The target is a bacterial cupin type-2 domain-containing protein.

Target sequence: MKKINIIEEGPFKDTGHGTLWVHDSANFRIVNFNFKAGQQLAVHSHDVDGELSIVVLSGEGEFLGADDATIPAKTGDVLVCPIATPHGIRSITDMRVLVTIAPPP

Starting antibody Fv, numbered sequentially along each chain: VH: QVQLVQSGAEVKKPGASVKVSCKAFGYTFTTKNMHWVRQAPGQGLEWVGWIKPSDGKSNYAQKFQGRVTMTRDTSISTAYMELSRLRSDDTAVYYCARKDDYNPLAMIWGQGTMVTVSS VL: DIQMTQSPSSVSASVGDRVTIACRASESVSDALNWYQQRPGKAPQLLIYAADKLESGVPSRFSGSGSGTDFTLTINSLQPEDFATYYCQQVVSKPLTFGGGTKLEIK

Modelled complex:
Amino acid sequence: MKKINIIEEGPFKDTGHGTLWVHDSANFRIVNFNFKAGQQLAVHSHDVDGELSIVVLSGEGEFLGADDATIPAKTGDVLVCPIATPHGIRSITDMRVLVTIAPPP
Amino acid sequence: QVQLVQSGAEVKKPGASVKVSCKAFGYTFTTKNMHWVRQAPGQGLEWVGWIKPSDGKSNYAQKFQGRVTMTRDTSISTAYMELSRLRSDDTAVYYCARKDDYNPLAMIWGQGTMVTVSS
Amino acid sequence: DIQMTQSPSSVSASVGDRVTIACRASESVSDALNWYQQRPGKAPQLLIYAADKLESGVPSRFSGSGSGTDFTLTINSLQPEDFATYYCQQVVSKPLTFGGGTKLEIK
């Protein structure tokens, strides 16, 4: 068993989002992203047949999509989308998210 | 203790094929993708591709598409990389590698297999 | 594919010198950037992972910095064993691409 506490170990950074690499196996990847207010993970995608989830652990911001689409994101929200669909995150407050990707890109 | 043990050196003529093996020890073979990386003498490292051992799905670098085939035999925990229509510039050391259990960004490497392509 | 560009391709330096090696990614790799040391005839050895974290057993004279697209490996006070070739590698997505390498030679 492996346990990691995101609140204790997940870093914030002044220049770009902080990242904690939790897990990466043949089956799935788990990554924590931490944003100071106004930081973002730019919209991107991977040409991989699979799905991802983004869980907002704390704070609020926006889920980003293609063509400048946005969906409000707040603590407790869960986004699910194909890996190949454009996706990103922009924070409004300090914000923590947990991303699970299957299969790993 | 995790270990990757590769097959021995090969000498081949242009136009032939080579199949390099990588036997896995000390872990459940199907839990990690197996990567292949090569290095020509005096040159840099070049990713060739990977295989997912549980289902055999693979992904190859564009440079090798059409000439490389990655397979595995899960009953003996062994991955294979076959490169066909060999050219002299395929002379290289070929490494297998997998991701580390504790540091998800680190790799555990095999010892390497020298493949020499000459007339 | 994410292209990794290293500079310089070689550097000559003396024992005790400070050396800085740069690596640039064609798109963001976040901090999923490794640095390897390779001595002639040996497999690459991991030095730095996640841009700035030392692998176990690596001397503290090695350090890494950067995030996104621009990364740096710094070696403070070069030792004789540090004369080798150094590679960066992105590990965010397949294909797991490497920089072209920087050969560190004794002056």
């Amino acid at each position: 068993m492996k346990k990691i506490n995101i609140i204790e170990e997940g870093p914030f950074k002044d220049t770009g989002h902080g990242t904690l690499w939790v897990h990466d196996s043949a089956n799935f990847r788990i990554v924590n992203f931490n944003f100071k207010a106004g930081q973002q993970l730019a919209v991107h995608s991977h040409d991989v047949d699979g799905e991802l989830s983004i869980v907002v652990l704390s704070g609020e911001g926006e889920f980003l999509g293609a063509d400048d689409a946005t969906i409000p994101a707040k603590t407790g929200d869960v986004l699910v989308c194909p890996i190949a669909t454009p996706h990103g995150i922009r924070s409004i407050t300090d914000m923590r998210v947990l991303v699970t990707i299957a299969p790993p890109p | 203790q995790v270990q990757l043990v590769q097959s021995g050196a090969e000498v081949k003529k242009p136009g032939a094929s080579v199949k390099v093996s990588c036997k896995a020890f000390g872990y459940t073979f199907t839990t990690k993708n197996m990567h292949w990386v090569r290095q020509a003498p005096g040159q840099g490292l070049e990713w060739v591709g990977w295989i997912k051992p549980s289902d055999g799905k693979s992904n190859y670098a564009q440079k090798f598409q059409g000439r490389v085939t990655m397979t595995r035999d899960t009953s003996i925990s062994t991955a294979y990389m076959e490169l066909s229509r060999l050219r002299s510039d395929d002379t290289a050391v070929y490494y297998c590698a997998r991701k580390d259990d504790y540091n998800p960004l680190a790799m555990i490497w095999g010892q390497g297999t020298m493949v020499t392509v000459s007339s | 594919d994410i292209q990794m560009t290293q500079s310089p391709s070689s550097v000559s330096a003396s024992v005790g010198d400070r050396v800085t090696i740069a690596c640039r990614a064609s798109e963001s790799v976040s901090d999923a950037l490794n640095w390897y040391q390779q001595r002639p005839g040996k497999a690459p050895q991991l030095l730095i992972y996640a841009a700035d974290k030392l692998e176990s057993g690596v001397p503290s004279r090695f350090s890494g910095s950067g995030s996104g697209t621009d990364f740096t490996l710094t070696i403070n006070s070069l030792q004789p064993e540090d004369f080798a070739t150094y590679y960066c590698q992105q590990v965010v997505s397949k294909p797991l691409t490497f920089g072209g390498g920087t050969k560190l030679e004794i002056k």

The structures and binding outcomes described here are all computed predictions, with no affinity measurements behind them.

## Step 1: light-chain A32Y

In CDR-L1, light-chain Ala32 rests against target Trp21, a strand residue. Swapping it for tyrosine is predicted to be harmful, so the starting design remains the current lead. The variant cannot be placed reliably on the target, possibly because a ring does not fit where the methyl group sat.

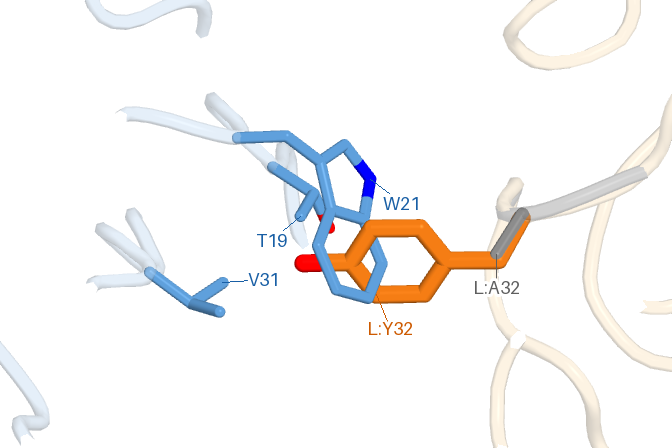
Light-chain A32Y, overlaid on the earlier pose, with the old side chain gray, the new one orange and target Thr19, Trp21 and Val31 blue. Dashes in these pictures mark polar contacts in a single prediction; the discussion ignores those that don't recur across predictions.

## Step 2: heavy-chain K99H, light-chain A32Y

The same tyrosine is paired with a swap of heavy-chain Lys99 in CDR-H3, which forms a salt bridge with target Asp24 but lies near the like-charged target Arg29. The pair underperforms in silico and is dropped. Again no dependable binding geometry emerges. Histidine does not rescue the tyrosine, and its own effect cannot be separated.

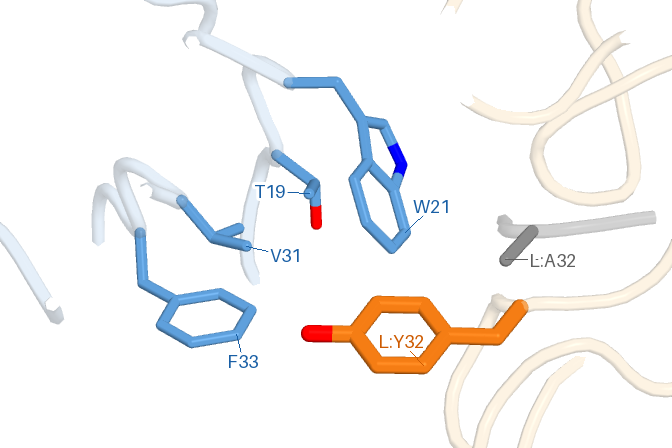
Light-chain A32Y beside target Thr19, Trp21, Val31 and Phe33.

## Step 3: heavy-chain K32Q

Heavy-chain Lys32, in CDR-H1, hydrogen-bonds to the backbone of target Asp24. With glutamine there, predicted binding is far stronger, and the variant becomes the current lead.

Glutamine keeps that bond. Heavy-chain Lys99 now also packs against target Asp24, and heavy-chain Asp101 gains a backbone hydrogen bond to target Lys2, while light-chain Ser30 loses its bond to target His17. The site plausibly prefers a neutral donor, which is less costly to remove from water than a charged amine.

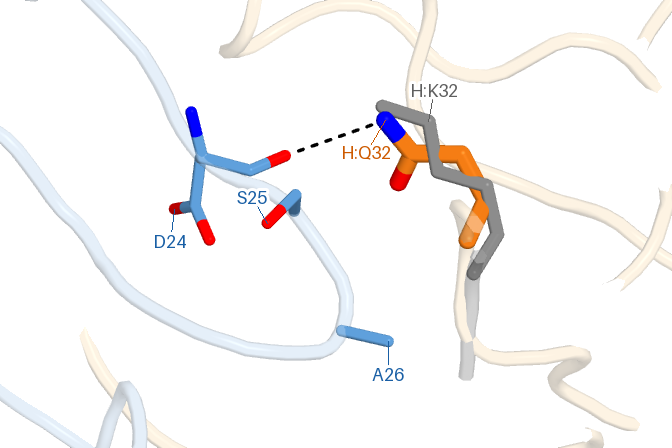
Heavy-chain K32Q with target Asp24, Ser25 and Ala26.

## Step 4: heavy-chain N33Y, light-chain A32V

Two residues are enlarged: heavy-chain Asn33, which lies against target Ala26, and light-chain Ala32, against target Trp21. The result is expected to be a weaker binder and is set aside.

Both new side chains keep those partners. Light-chain Asp31, however, trades its hydrogen bond to target Trp21 for one to Thr19, and light-chain Lys53 approaches the like-charged target Lys13. Valine may be displacing CDR-L1, though the tyrosine could also contribute.

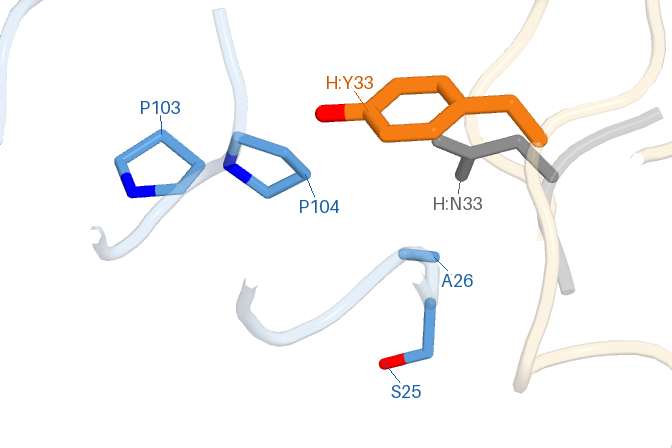
Heavy-chain N33Y among target Ser25, Ala26, Pro103 and Pro104.

## Step 5: light-chain D52E

Light-chain Asp52, in CDR-L2, only grazes target Lys13. Lengthening it to glutamate is predicted to be harmless but brings no gain, so the current lead stands. The charge is unchanged and the contact remains marginal, which probably explains the indifference.

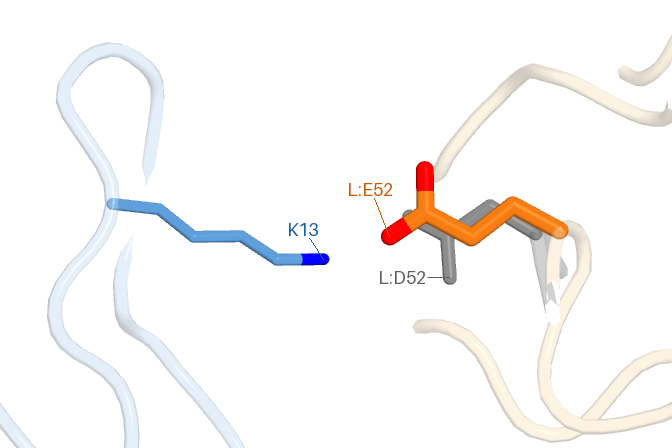
Light-chain D52E near target Lys13.

## Step 6: light-chain S30W and D52S

In the current lead, light-chain Ser30 brushes target His17, Trp21 and Phe33, while light-chain Asp52 just reaches target Lys13. With tryptophan and serine in their places, predicted binding is about the same, and neither is kept.

The indole packs against target His17, Trp21, Phe33 and Leu41, whereas the serine has no lasting partner. The contacts do not explain why the added packing yields no net benefit.

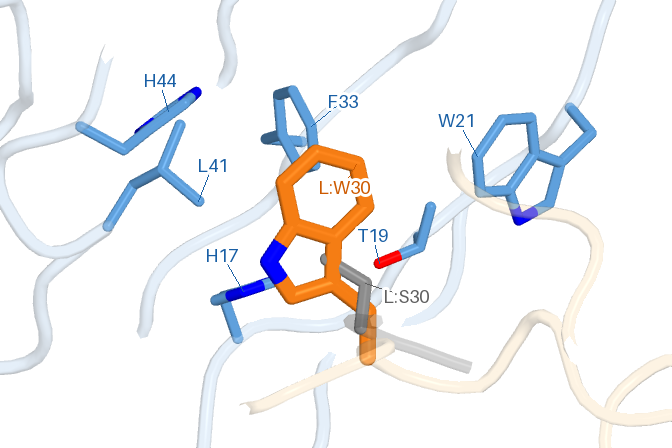
Light-chain S30W with target His17, Thr19, Trp21, Phe33, Leu41 and His44.

## Step 7: heavy-chain T30Y and L105Q

Heavy-chain Thr30 makes glancing contact with target Ala26, and heavy-chain Leu105, in CDR-H3, leans on target Trp21. The double swap performs on a par with the current lead in silico and is not carried forward.

Tyrosine stays peripheral, and glutamine still meets target Trp21. Heavy-chain Lys99 and Pro104 lose packing against target Asp24 and Trp21, respectively, and the bond to target Lys2 disappears, suggesting that these contacts are not decisive.

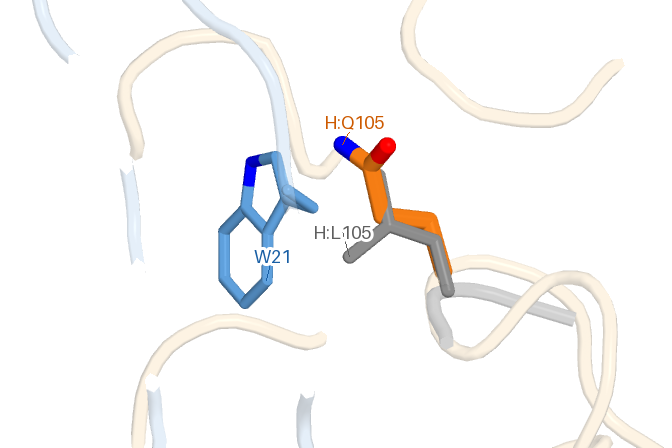
Heavy-chain L105Q beside target Trp21.

## Step 8: heavy-chain D101L, light-chain A32M

Leucine replaces heavy-chain Asp101, which has the backbone hydrogen bond to target Lys2, and methionine replaces light-chain Ala32 beside target Trp21. Predicted binding is much weaker, and the pair is discarded.

The backbone bond survives, and methionine reaches target Val31 as well as Trp21. As in step 4, light-chain Asp31 loses its bond to target Trp21. This recurrence points to crowding in CDR-L1, although removing the heavy-chain charge may also matter.

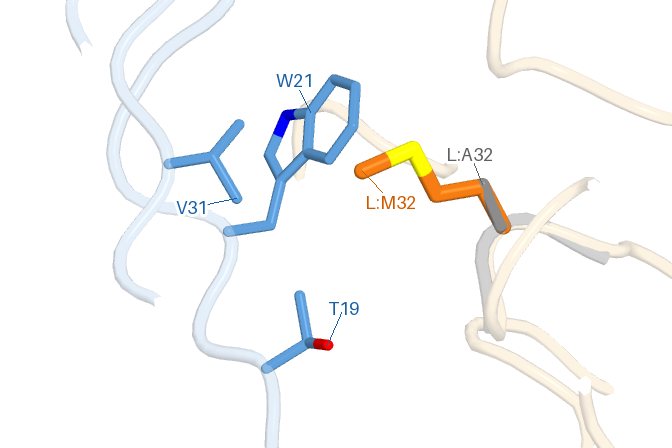
Light-chain A32M with target Thr19, Trp21 and Val31.

## Step 9: light-chain A32L

Here light-chain Ala32, against target Trp21, becomes leucine with no accompanying swap. The variant underperforms by a wide margin in silico, and alanine stays. No well-defined complex is obtained. Since leucine is chemically a good partner for an indole, its size is the likelier problem.

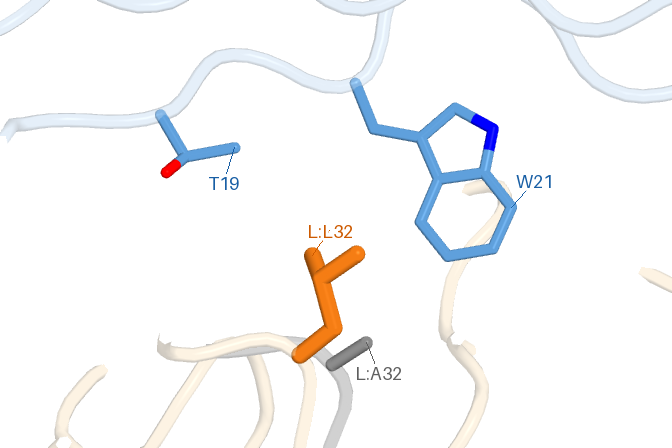
Light-chain A32L next to target Thr19 and Trp21.

## Step 10: heavy-chain Y102D, light-chain S93F

Heavy-chain Tyr102 has no persistent contact with the target, while light-chain Ser93, in CDR-L3, sits against target Pro105. Together the swaps are predicted to be helpful, and both enter the current lead.

Phenylalanine packs against the target loop residues His46 and Pro105, and aspartate lightly touches target Lys2. Nearby, light-chain Val92 gains contact with target Trp21, and light-chain Lys94 forms a backbone-to-backbone hydrogen bond with target Pro105. Aromatic packing, charge complementarity or both could account for the gain.

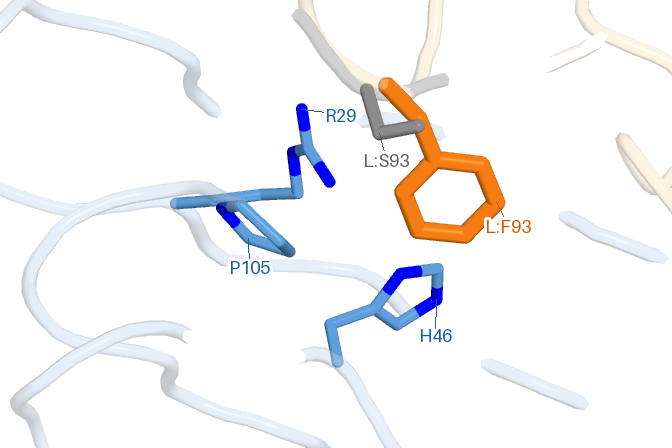
Light-chain S93F with target Arg29, His46 and Pro105.

## Step 11: light-chain D31L

Light-chain Asp31 forms a salt bridge with target Lys13 and a hydrogen bond with target Trp21. The leucine variant is expected to be a far weaker binder and is rejected. Its placement on the target is uncertain, but a hydrocarbon side chain can make neither interaction, so the loss of polarity is a likely cause.

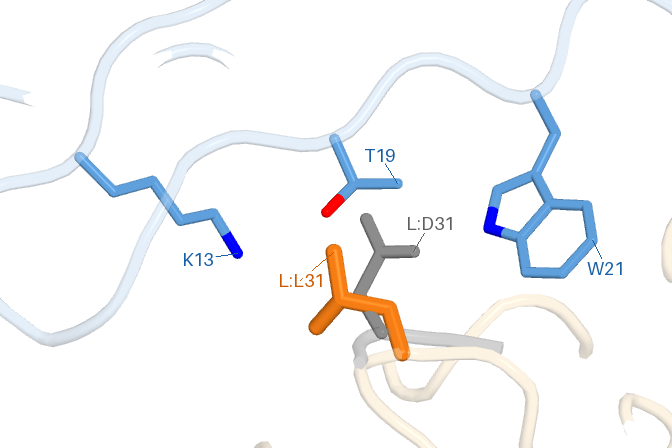
Light-chain D31L near target Lys13, Thr19 and Trp21.

## Step 12: heavy-chain P104Y, light-chain S30V

Heavy-chain Pro104 lies against target Trp21 and His23. Light-chain Ser30 now hydrogen-bonds to target His17 and touches Trp21. Swapping both is predicted to be harmless, with no clear benefit, and the current lead is retained.

Tyrosine keeps proline's partners, reaches target Asp24 and hydrogen-bonds to His23, while valine packs against target Thr19 and Trp21. These gains may be offset by the lost bonds to target His17 and Lys2 and the lost packing of heavy-chain Lys99.

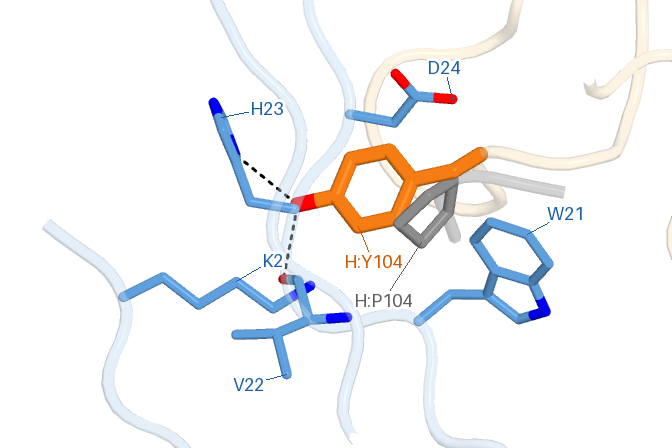
Heavy-chain P104Y with target Lys2, Trp21, Val22, His23 and Asp24.

## Step 13: light-chain S30I and D31T

Two neighbours change together: light-chain Ser30, bonded to target His17, and light-chain Asp31, paired with target Lys13 and Trp21. This variant outperforms the current lead in silico and replaces it.

Isoleucine covers target Thr19, Trp21 and Phe33. Threonine gives up the salt bridge but keeps the hydrogen bond to target Trp21, suggesting that this bond was the more important loss in step 11. Heavy-chain Gln32, Lys52 and Leu105 also gain contacts with target Ser25, Asn27 and Asp24, respectively. Hydrophobic packing beside a preserved polar contact may explain the improvement, but neither swap is tested alone.

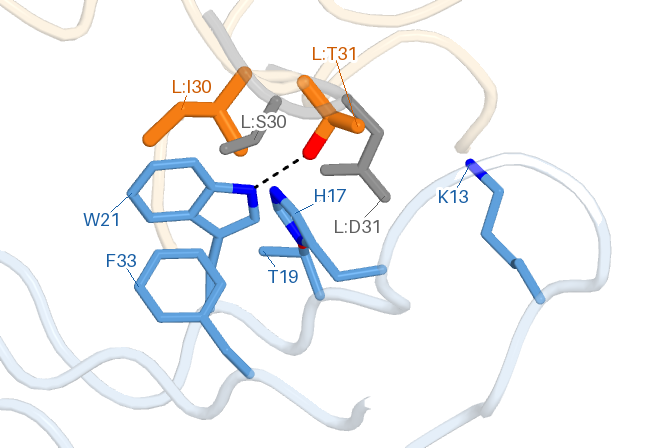
Light-chain S30I and D31T with target Lys13, His17, Thr19, Trp21 and Phe33.

## Step 14: light-chain F93Q

Light-chain Phe93 rests on target His46 and Pro105. Glutamine leaves predicted binding essentially unchanged, so phenylalanine stays. The new side chain still meets target Pro105 and hydrogen-bonds to His46, while light-chain Val91 gains a backbone hydrogen bond to target Arg29. Polar contacts can apparently stand in for the ring.

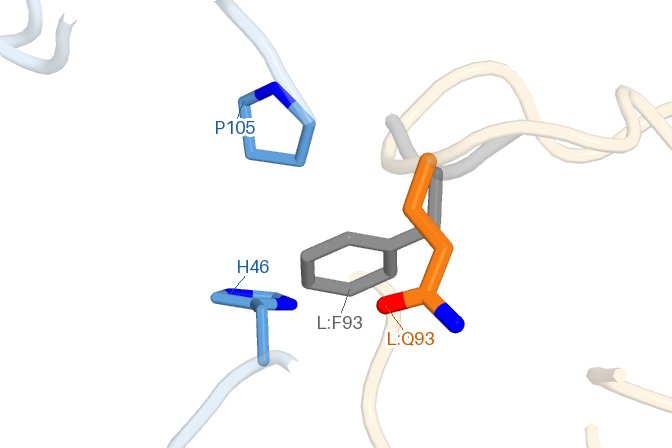
Light-chain F93Q beside target His46 and Pro105.

## Step 15: light-chain A32R

Arginine takes the place of light-chain Ala32, still packed against target Trp21. The swap is predicted to be very harmful and is not adopted. No reliable bound arrangement results. Bulk is again the probable cause, perhaps aggravated by a positive charge near target Arg29.

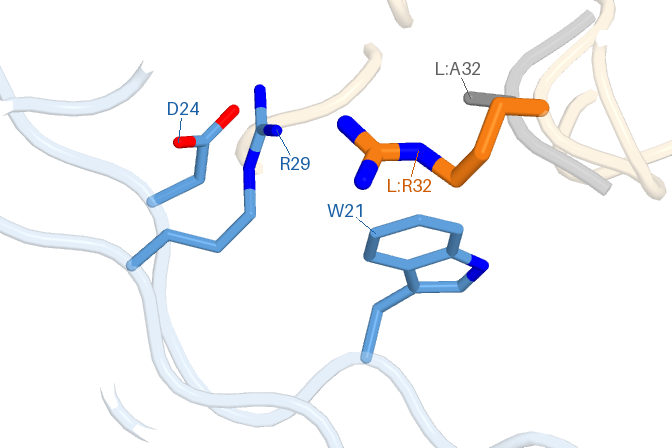
Light-chain A32R, overlaid on the earlier pose, with target Trp21, Asp24 and Arg29.

## The resulting design and the target's preferences

The best design overall comes from step 13 and carries heavy-chain K32Q and Y102D with light-chain S30I, D31T and S93F. Its interface is modelled with confidence, and it is expected to be a far stronger binder than the starting design.

Final sequence: VH: QVQLVQSGAEVKKPGASVKVSCKAFGYTFTTQNMHWVRQAPGQGLEWVGWIKPSDGKSNYAQKFQGRVTMTRDTSISTAYMELSRLRSDDTAVYYCARKDDDNPLAMIWGQGTMVTVSS VL: DIQMTQSPSSVSASVGDRVTIACRASESVITALNWYQQRPGKAPQLLIYAADKLESGVPSRFSGSGSGTDFTLTINSLQPEDFATYYCQQVVFKPLTFGGGTKLEIK

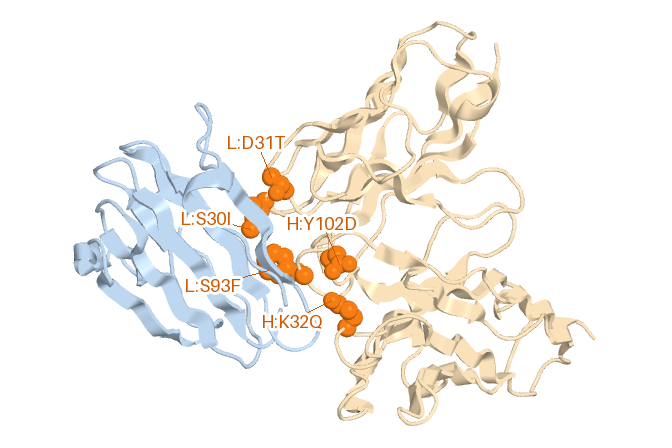
The final complex, with the target pale blue, the binder pale orange and the side chains that differ from the start as orange spheres.

The predictions favor a close fit around target Trp21. On the light chain, this means alanine at position 32, a small hydrogen-bonding residue at 31 and, in the best combination, isoleucine at 30. Heavy-chain Pro104 and Leu105 complete this patch but appear more tolerant of change.

Along target Asp24 to Asn27, the predictions favor neutral glutamine over lysine at heavy-chain position 32, the only gain traced to a single swap. Heavy-chain Thr31, Asn33 and Lys52 also hold this stretch, and heavy-chain Lys99 supplies its salt bridge. At target His46 and Pro105, light-chain position 93 accepts either phenylalanine or glutamine, each long enough to reach both. On either side, light-chain Val92 and Lys94 hydrogen-bond to target Arg29 and to the backbone of target Pro104 and Pro105, respectively.

The changes to avoid are a larger side chain at light-chain position 32 and a nonpolar one at 31. Extra aromatic contacts elsewhere do not by themselves ensure stronger predicted binding.